Designing a nanobody against a DUF721 domain-containing protein

A glutamine stands among valines, a leucine and an isoleucine on a largely helical face of this DUF721 domain-containing protein, a polar side chain in greasy surroundings. The binder is a 112-residue nanobody.

Target: MSRTNDKTLKEALEQMLKAYKLKNKYDETFAVSSWEEVVGKAVANRTKEIYISNKKLFVRIESSVVKNQLVIMRSQILQSLNEKAGAIVVEEIVFL

Starting nanobody: EVQLVESGGGLVQAGGSLRLSCVASGIPSEDLFLAWYRQPPGNERDWVATILLGLPKLADSVKGRFTVSRDNAKNTLYLQMNSLEPEDTATYYCWDLLDEIWGQGTLVTVSS

Backbone model:
Amino acid sequence: MSRTNDKTLKEALEQMLKAYKLKNKYDETFAVSSWEEVVGKAVANRTKEIYISNKKLFVRIESSVVKNQLVIMRSQILQSLNEKAGAIVVEEIVFL
Amino acid sequence: EVQLVESGGGLVQAGGSLRLSCVASGIPSEDLFLAWYRQPPGNERDWVATILLGLPKLADSVKGRFTVSRDNAKNTLYLQMNSLEPEDTATYYCWDLLDEIWGQGTLVTVSS
Repeated sequence: MSRTNDKTLKEALEQMLKAYKLKNKYDETFAVSSWEEVVGKAVANRTKEIYISNKKLFVRIESSVVKNQLVIMRSQILQSLNEKAGAIVVEEIVFL
Repeated sequence: EVQLVESGGGLVQAGGSLRLSCVASGIPSEDLFLAWYRQPPGNERDWVATILLGLPKLADSVKGRFTVSRDNAKNTLYLQMNSLEPEDTATYYCWDLLDEIWGQGTLVTVSS
């Protein structure tokens, strides 16, 4: 393998890593922005904190009553978020 | 003032069907987060079904027999109950999750 091929492979890997980082950030932003569309404005307004880390969606809900019902709905919410993203961007929802 | 009115209960033979309605008033449809609960005679209220916008979830005990749906134009939550069993006998309540308000209930009696 020539040194030109080695440089091209390194450059391709760097471009793939950059695209992967941008794609991941985009997917995280999209999933967070889709929260209101999935759970509705009233629930979204009661959401104090929401973010994604390591494909886990962390959500802080002010009301324990709302939180308990969202726990019941957890799998449906997860599926809807990923369907809107067109990819598996969330693997677990963690209620804080 | 938020009010929930359940209807559609009654006496039905085992294997029959009923459709319950819960009409919500005093709240915009976009603010509705409603669930069905039931209270068998002499027992605590048990969760039956929840619908979050268009996302339904049923309790395991009724999965496959019941469906939950909602009509936003009418501010109405429905519970379609098929293949009813005597164990389904209960007063069925609609619950407004966000306002923490219960309806008056509608009695369902399933005879063997």

Nothing here is measured: structures are modelled, and each change is judged by how a prediction rates the interface. Numbering runs sequentially along each chain, not by an antibody scheme.

At the start, nanobody Y37 and T50 hydrogen-bond to that glutamine, target Q69, and F33 lies against it. The nanobody's CDR2 loop covers target V39, M73 and I77, while CDR3 reaches target V65, V66 and R46. Every change is made in the nanobody, and each mutant is compared with the current lead, initially the starting design.

1. Problem: What does G to H at position 54, in CDR2, do? Solution: The mutant ranks higher and becomes the current lead. Neither residue keeps a lasting contact with the target, so contacts do not explain the gain. Replacing a flexible glycine may steady the loop.

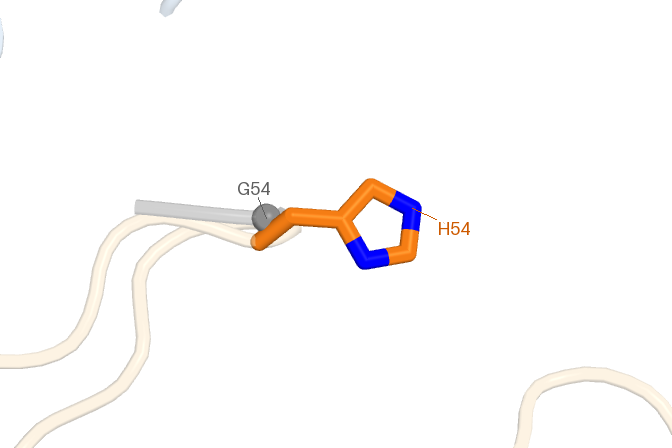
G to H at position 54, with no target residue near enough to draw; close-ups show old side chains in gray, new ones in orange and target residues in blue. In every panel, a dashed line is a polar contact in that particular model; the text counts only contacts that most of the models share.

2. Problem: How do F to V at position 33, in CDR1, and T to Y at position 50, in CDR2, fare together? Solution: The mutant ranks far lower and cannot be placed reliably on the target. F33 lay against target V43, Q69 and L70, while T50 hydrogen-bonded to Q69 and touched M73. Valine may leave a hollow and tyrosine may crowd the site, but their effects cannot be separated.

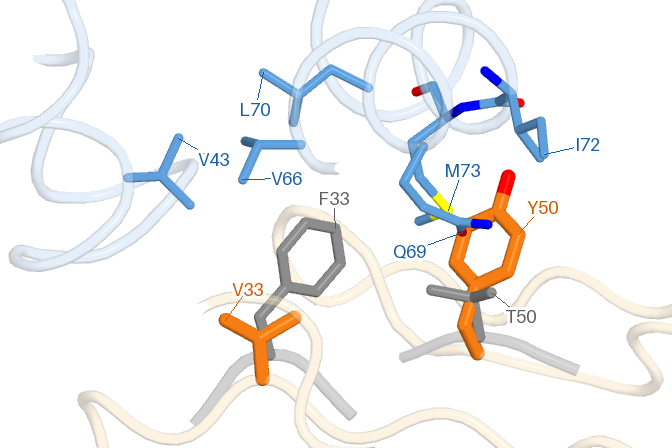
F to V at position 33 and T to Y at position 50, laid onto the earlier pose, with target V43, Q69, L70 and M73.

3. Problem: What follows from F to I at position 33 with L to G at position 55, in CDR2? Solution: The pair is predicted to impair binding greatly, and no dependable model of the complex emerges. Isoleucine lacks the broad ring that covered target V43, Q69 and L70, and glycine removes the side chain that met target Q76. Either loss could be responsible.

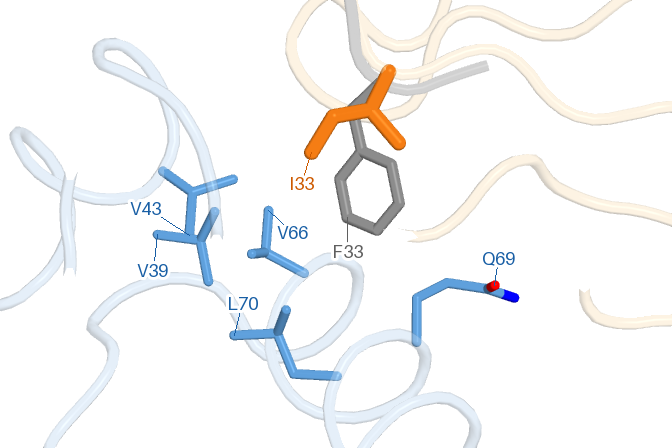
F to I at position 33, laid onto the earlier pose, with target V43, Q69 and L70.

4. Problem: What about L to V at position 55? Solution: This mutant comes out behind in the prediction. Valine keeps leucine's contact with target Q76 and adds M73. Nanobody L53 also reaches target V38, and the backbone of nanobody L98 hydrogen-bonds to target R46. These gains do not account for the decline; perhaps the shorter side chain makes the loop sit less comfortably.

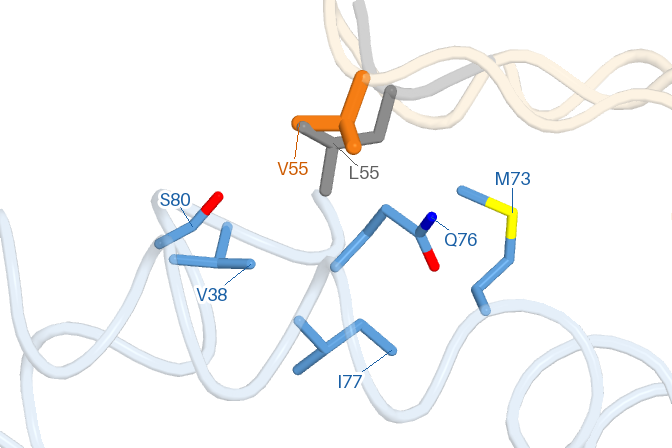
L to V at position 55, with target M73, Q76, I77 and S80.

5. Problem: How does T to V at position 50 compare? Solution: It ranks far lower, and its placement on the target becomes uncertain. Valine has nearly threonine's shape but carries a methyl in place of the hydroxyl. It could presumably still touch target M73, so the likely cause is losing the hydrogen bond to target Q69.

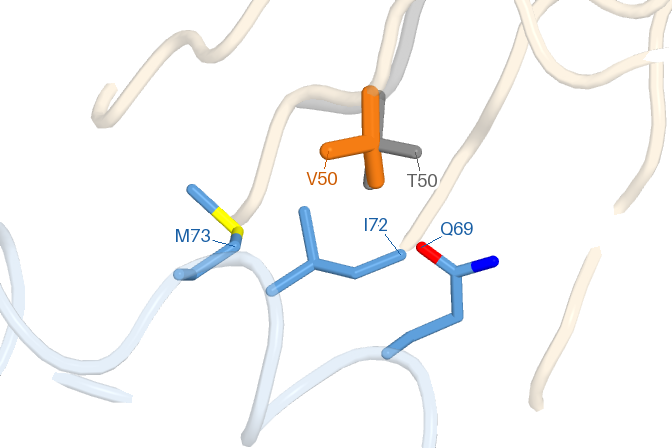
T to V at position 50, with target Q69, I72 and M73.

6. Problem: What is the effect of F to L at position 33? Solution: The change is predicted to impair binding. Leucine keeps target V43 and picks up A42 but loses Q69 and L70, while nanobody L52 gains target M73. Being hydrophobic appears insufficient here, and the ring's reach from one target helix to the other probably matters.

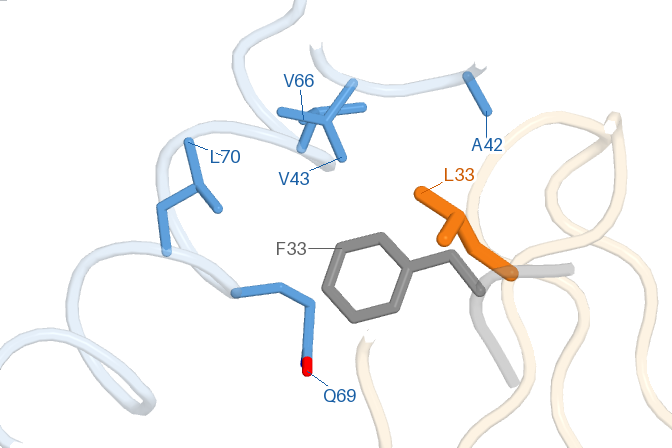
F to L at position 33, with target A42, V43, Q69 and L70.

7. Problem: How does E to D at position 30, in CDR1, combine with L to I at position 52, in CDR2? Solution: The mutant ranks lower. E30 had no persistent contact, and D30 only grazes target K41. At position 52, isoleucine keeps target V39 but trades I77 for M73. That is the larger shift in contacts, though this pair alone cannot assign the blame.

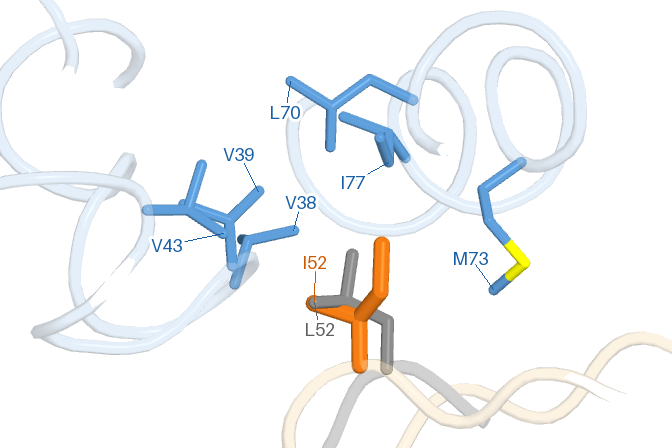
L to I at position 52, with target V39, M73 and I77.

8. Problem: And L to I at position 52 by itself? Solution: It also comes out behind in the prediction, so the decline does not require D30. Target I77 is again exchanged for M73, and nanobody F33 adds target V66. Isoleucine branches nearer the backbone than leucine, which may fit less well in this lead.

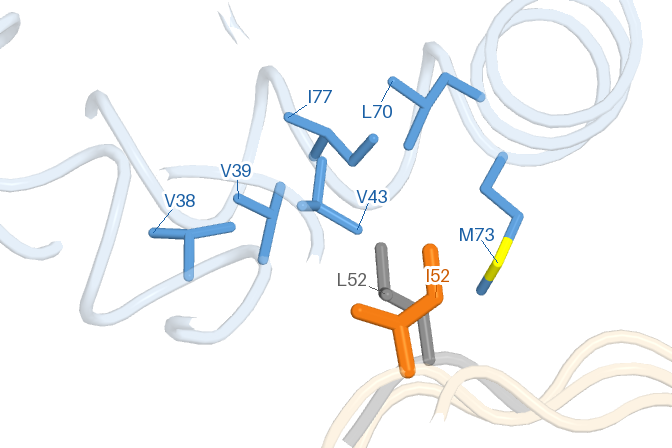
L to I at position 52 as a single change, with target V39, M73 and I77.

9. Problem: What does P to Y at position 56, in CDR2, bring? Solution: It is predicted to improve binding, and the mutant becomes the current lead. Proline's backbone hydrogen bond to target Q76 disappears, and tyrosine only brushes M73 and Q76. Elsewhere, nanobody D31 settles against target A42 and hydrogen-bonds to its backbone, and nanobody K57 bonds to the backbone of target I72. K57 gives up target M73, and nanobody L97 gives up target V65. The benefit seems indirect, perhaps because removing proline lets the interface readjust.

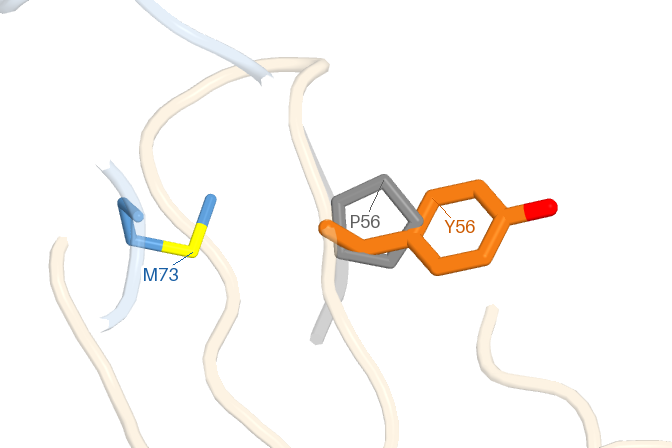
P to Y at position 56, with target M73.

10. Problem: What happens with L to S at position 53, in CDR2, and E to A at position 100, in CDR3? Solution: The ranking is essentially unchanged, so the lead stays. Leucine rested on target V39 and G40, whereas serine skims E37 through G40. Alanine drops glutamate's contact with target V65. Nanobody L52 and K57 gain target M73 and L98 gains target A42, while D31 loses its hydrogen bond. Neither replaced side chain looks essential, though gains may offset losses.

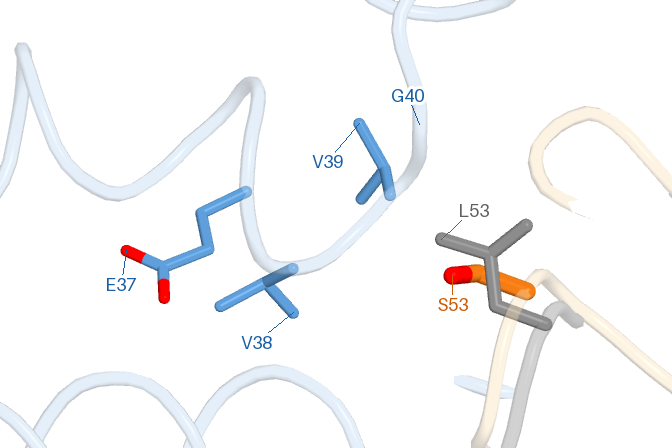
L to S at position 53, with target E37, V38, V39 and G40.

11. Problem: How do A to V at position 35, in CDR1, and L to V at position 97, in CDR3, perform? Solution: The mutant comes out ahead in the prediction, and both changes enter the current lead. A35 hardly reached target Q69, but V35 presses against it. L97 met only Q69, while V97 also meets target V65 and V66. Compact hydrophobic side chains seem to fill this area more snugly, although neither change can be credited separately.

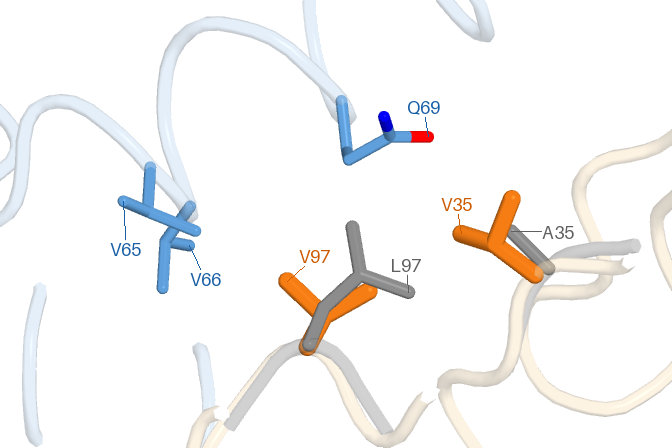
A to V at position 35 and L to V at position 97, with target V65, V66 and Q69.

12. Problem: What comes of S to F at position 29, in CDR1, with L to T at position 53? Solution: The mutant ranks about level with the current lead, which is kept. Position 29 stays clear of the target with either residue. Threonine retains leucine's contact with target V39 and hydrogen-bonds to the backbone of V38. Nanobody D31 and L52 gain target K41 and M73, respectively, with no evident net benefit.

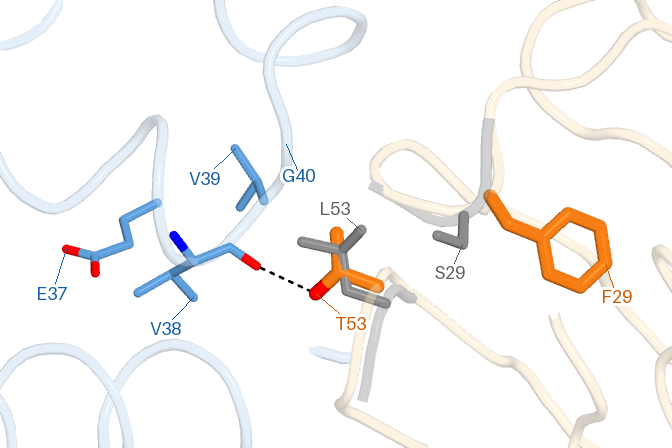
S to F at position 29 and L to T at position 53, with target E37, V38, V39 and G40.

13. Problem: How does L to P at position 55 turn out? Solution: The mutant ranks lower. In this lead, leucine spans target Q76, I77 and S80. Proline keeps Q76 but exchanges the others for V38 and M73, and nanobody L53 loses target V39. As with valine, a shorter side chain shifts toward M73, suggesting that leucine's length suits this spot.

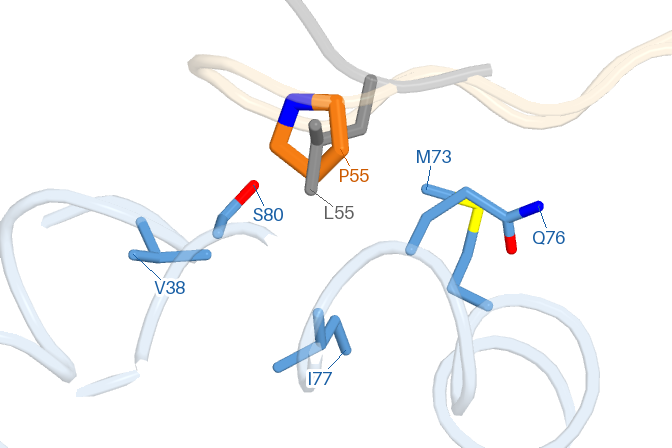
L to P at position 55, with target V38, M73, Q76, I77 and S80.

14. Problem: What does L to T at position 53 do alone? Solution: Predicted binding holds roughly steady, and the change is not kept. Threonine again touches target V39 and bonds to the V38 backbone, while nanobody L52 gains target M73. The hydrogen bond may simply compensate for giving up some hydrophobic surface.

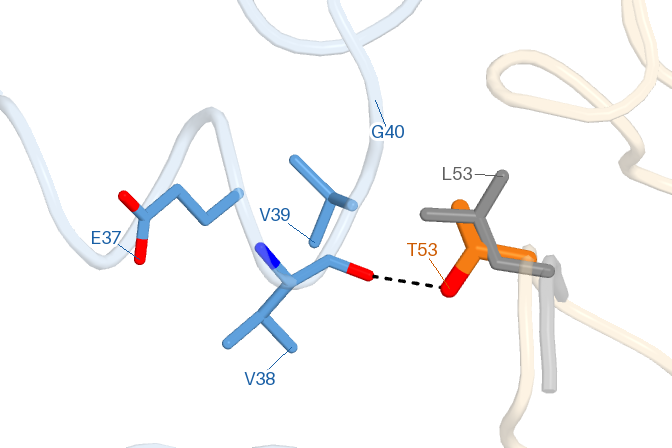
L to T at position 53, with target E37, V38, V39 and G40.

15. Problem: And E to D at position 30 alone? Solution: The prediction is close to a tie, leaving the lead in place. Glutamate lightly touches target G40 and K41, and aspartate only G40. Shortening a side chain at the rim while preserving its charge apparently matters little.

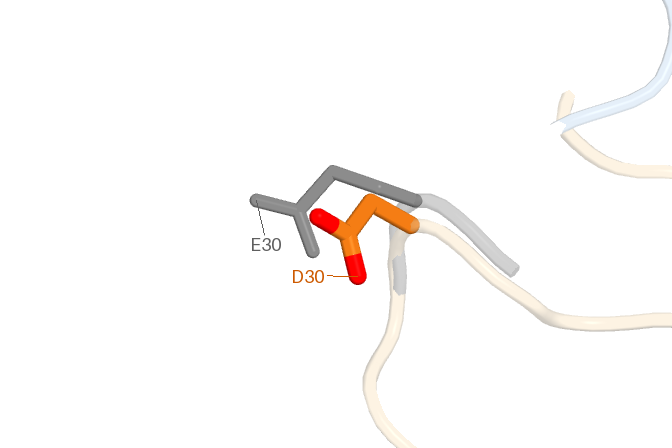
E to D at position 30, with no target residue near enough to draw.

16. Problem: What results from F to Q at position 33 with L to G at position 55? Solution: The mutant comes out far behind in the prediction, with no trustworthy binding arrangement. A polar amide replaces the ring against target V43, Q69 and L70, and glycine has no side chain to offer Q76, I77 and S80. Both plausibly hurt, but their shares are unknown.

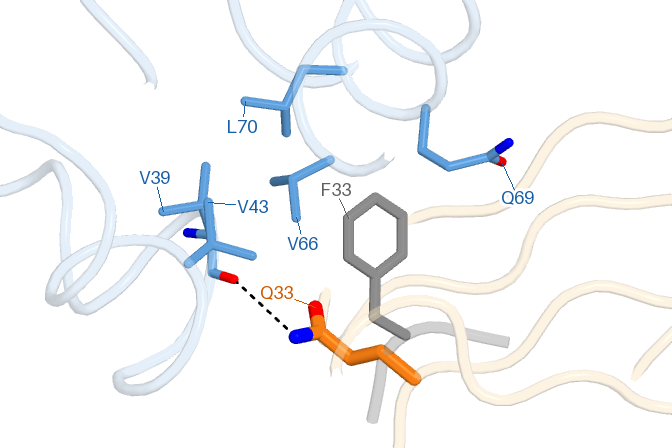
F to Q at position 33, with target V43, Q69 and L70.

17. Problem: How does L to I at position 52 fare in the current lead? Solution: This time it ranks about the same, and leucine stays. Isoleucine still keeps target V39 and trades I77 for M73, so that trade does not by itself explain the earlier decline. The cost appears to depend on the rest of the nanobody.

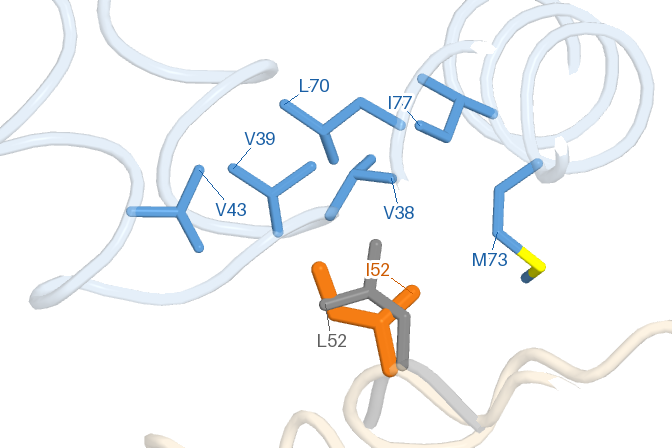
L to I at position 52 in the current lead, with target V39, M73 and I77.

18. Problem: What is the effect of Y to T at position 56? Solution: Predicted binding scarcely moves, and tyrosine is retained. Threonine grazes target M73 and Q76 as tyrosine did, although nanobody L55 loses target S80. An aromatic ring seems unnecessary here.

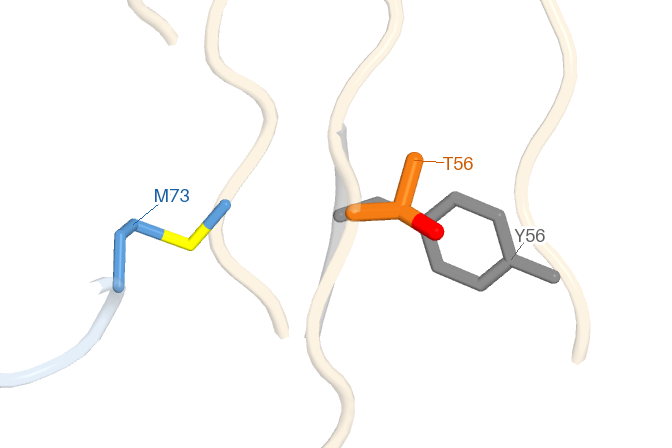
Y to T at position 56, with target M73.

19. Problem: What about Y to W at position 56? Solution: The mutant ranks alongside the current lead and does not replace it. The larger ring makes the same faint contacts with target M73 and Q76. Since tyrosine, threonine and tryptophan perform alike, the earlier gain probably came from removing proline.

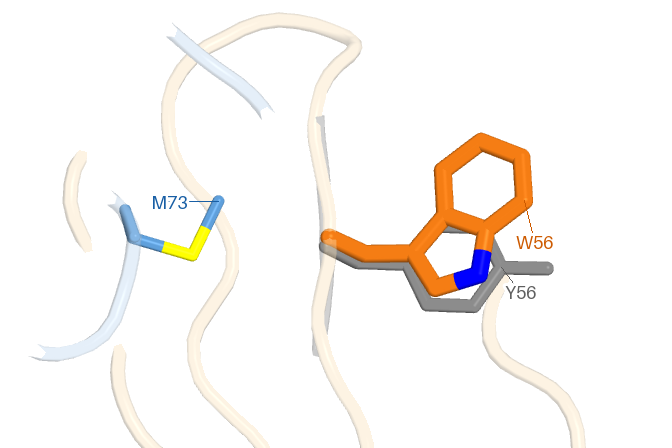
Y to W at position 56, with target M73.

The best design is mutant 11, which carries A to V at position 35, G to H at position 54, P to Y at position 56 and L to V at position 97. It ranks far higher than the start, and its interface is predicted with confidence.

Final nanobody: EVQLVESGGGLVQAGGSLRLSCVASGIPSEDLFLVWYRQPPGNERDWVATILLHLYKLADSVKGRFTVSRDNAKNTLYLQMNSLEPEDTATYYCWDVLDEIWGQGTLVTVSS

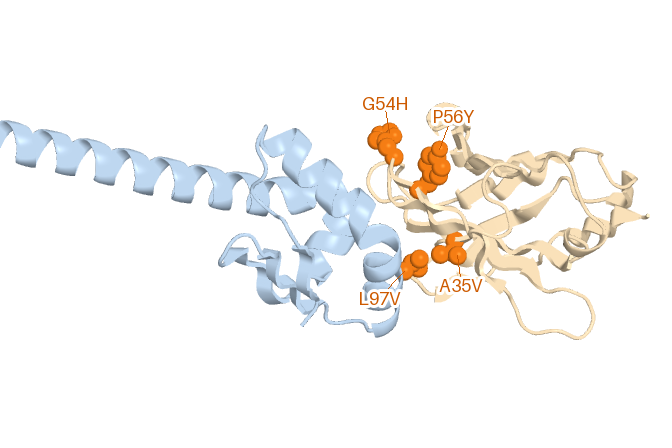
The final complex, with the target in pale blue, the nanobody in pale orange and side chains that differ from the start as orange spheres.

The predictions favor a binder that gives target Q69 a hydrogen-bond partner and surrounds it with close-fitting hydrophobic groups. In the nanobody, that means threonine's hydroxyl at position 50 and phenylalanine at position 33, bridging target V43, Q69 and L70. Valines at positions 35 and 97, favored as a pair, join nanobody W95 around Q69, with V97 and W95 also covering target V65.

In CDR2, the predictions favor leucine at position 55, along target Q76, I77 and S80, and a hydrophobic side chain at position 52 against target V39, with leucine the safer choice. Histidine is preferred to glycine at position 54, and position 56 accepts varied replacements for proline. Nanobody positions 29, 30, 53 and 100 appear tolerant of the changes tried.

The changes to avoid, by these predictions, are removing the hydroxyl at position 50, replacing the ring at position 33 and shortening the side chain at position 55. Extra contacts alone are no assurance of stronger predicted binding.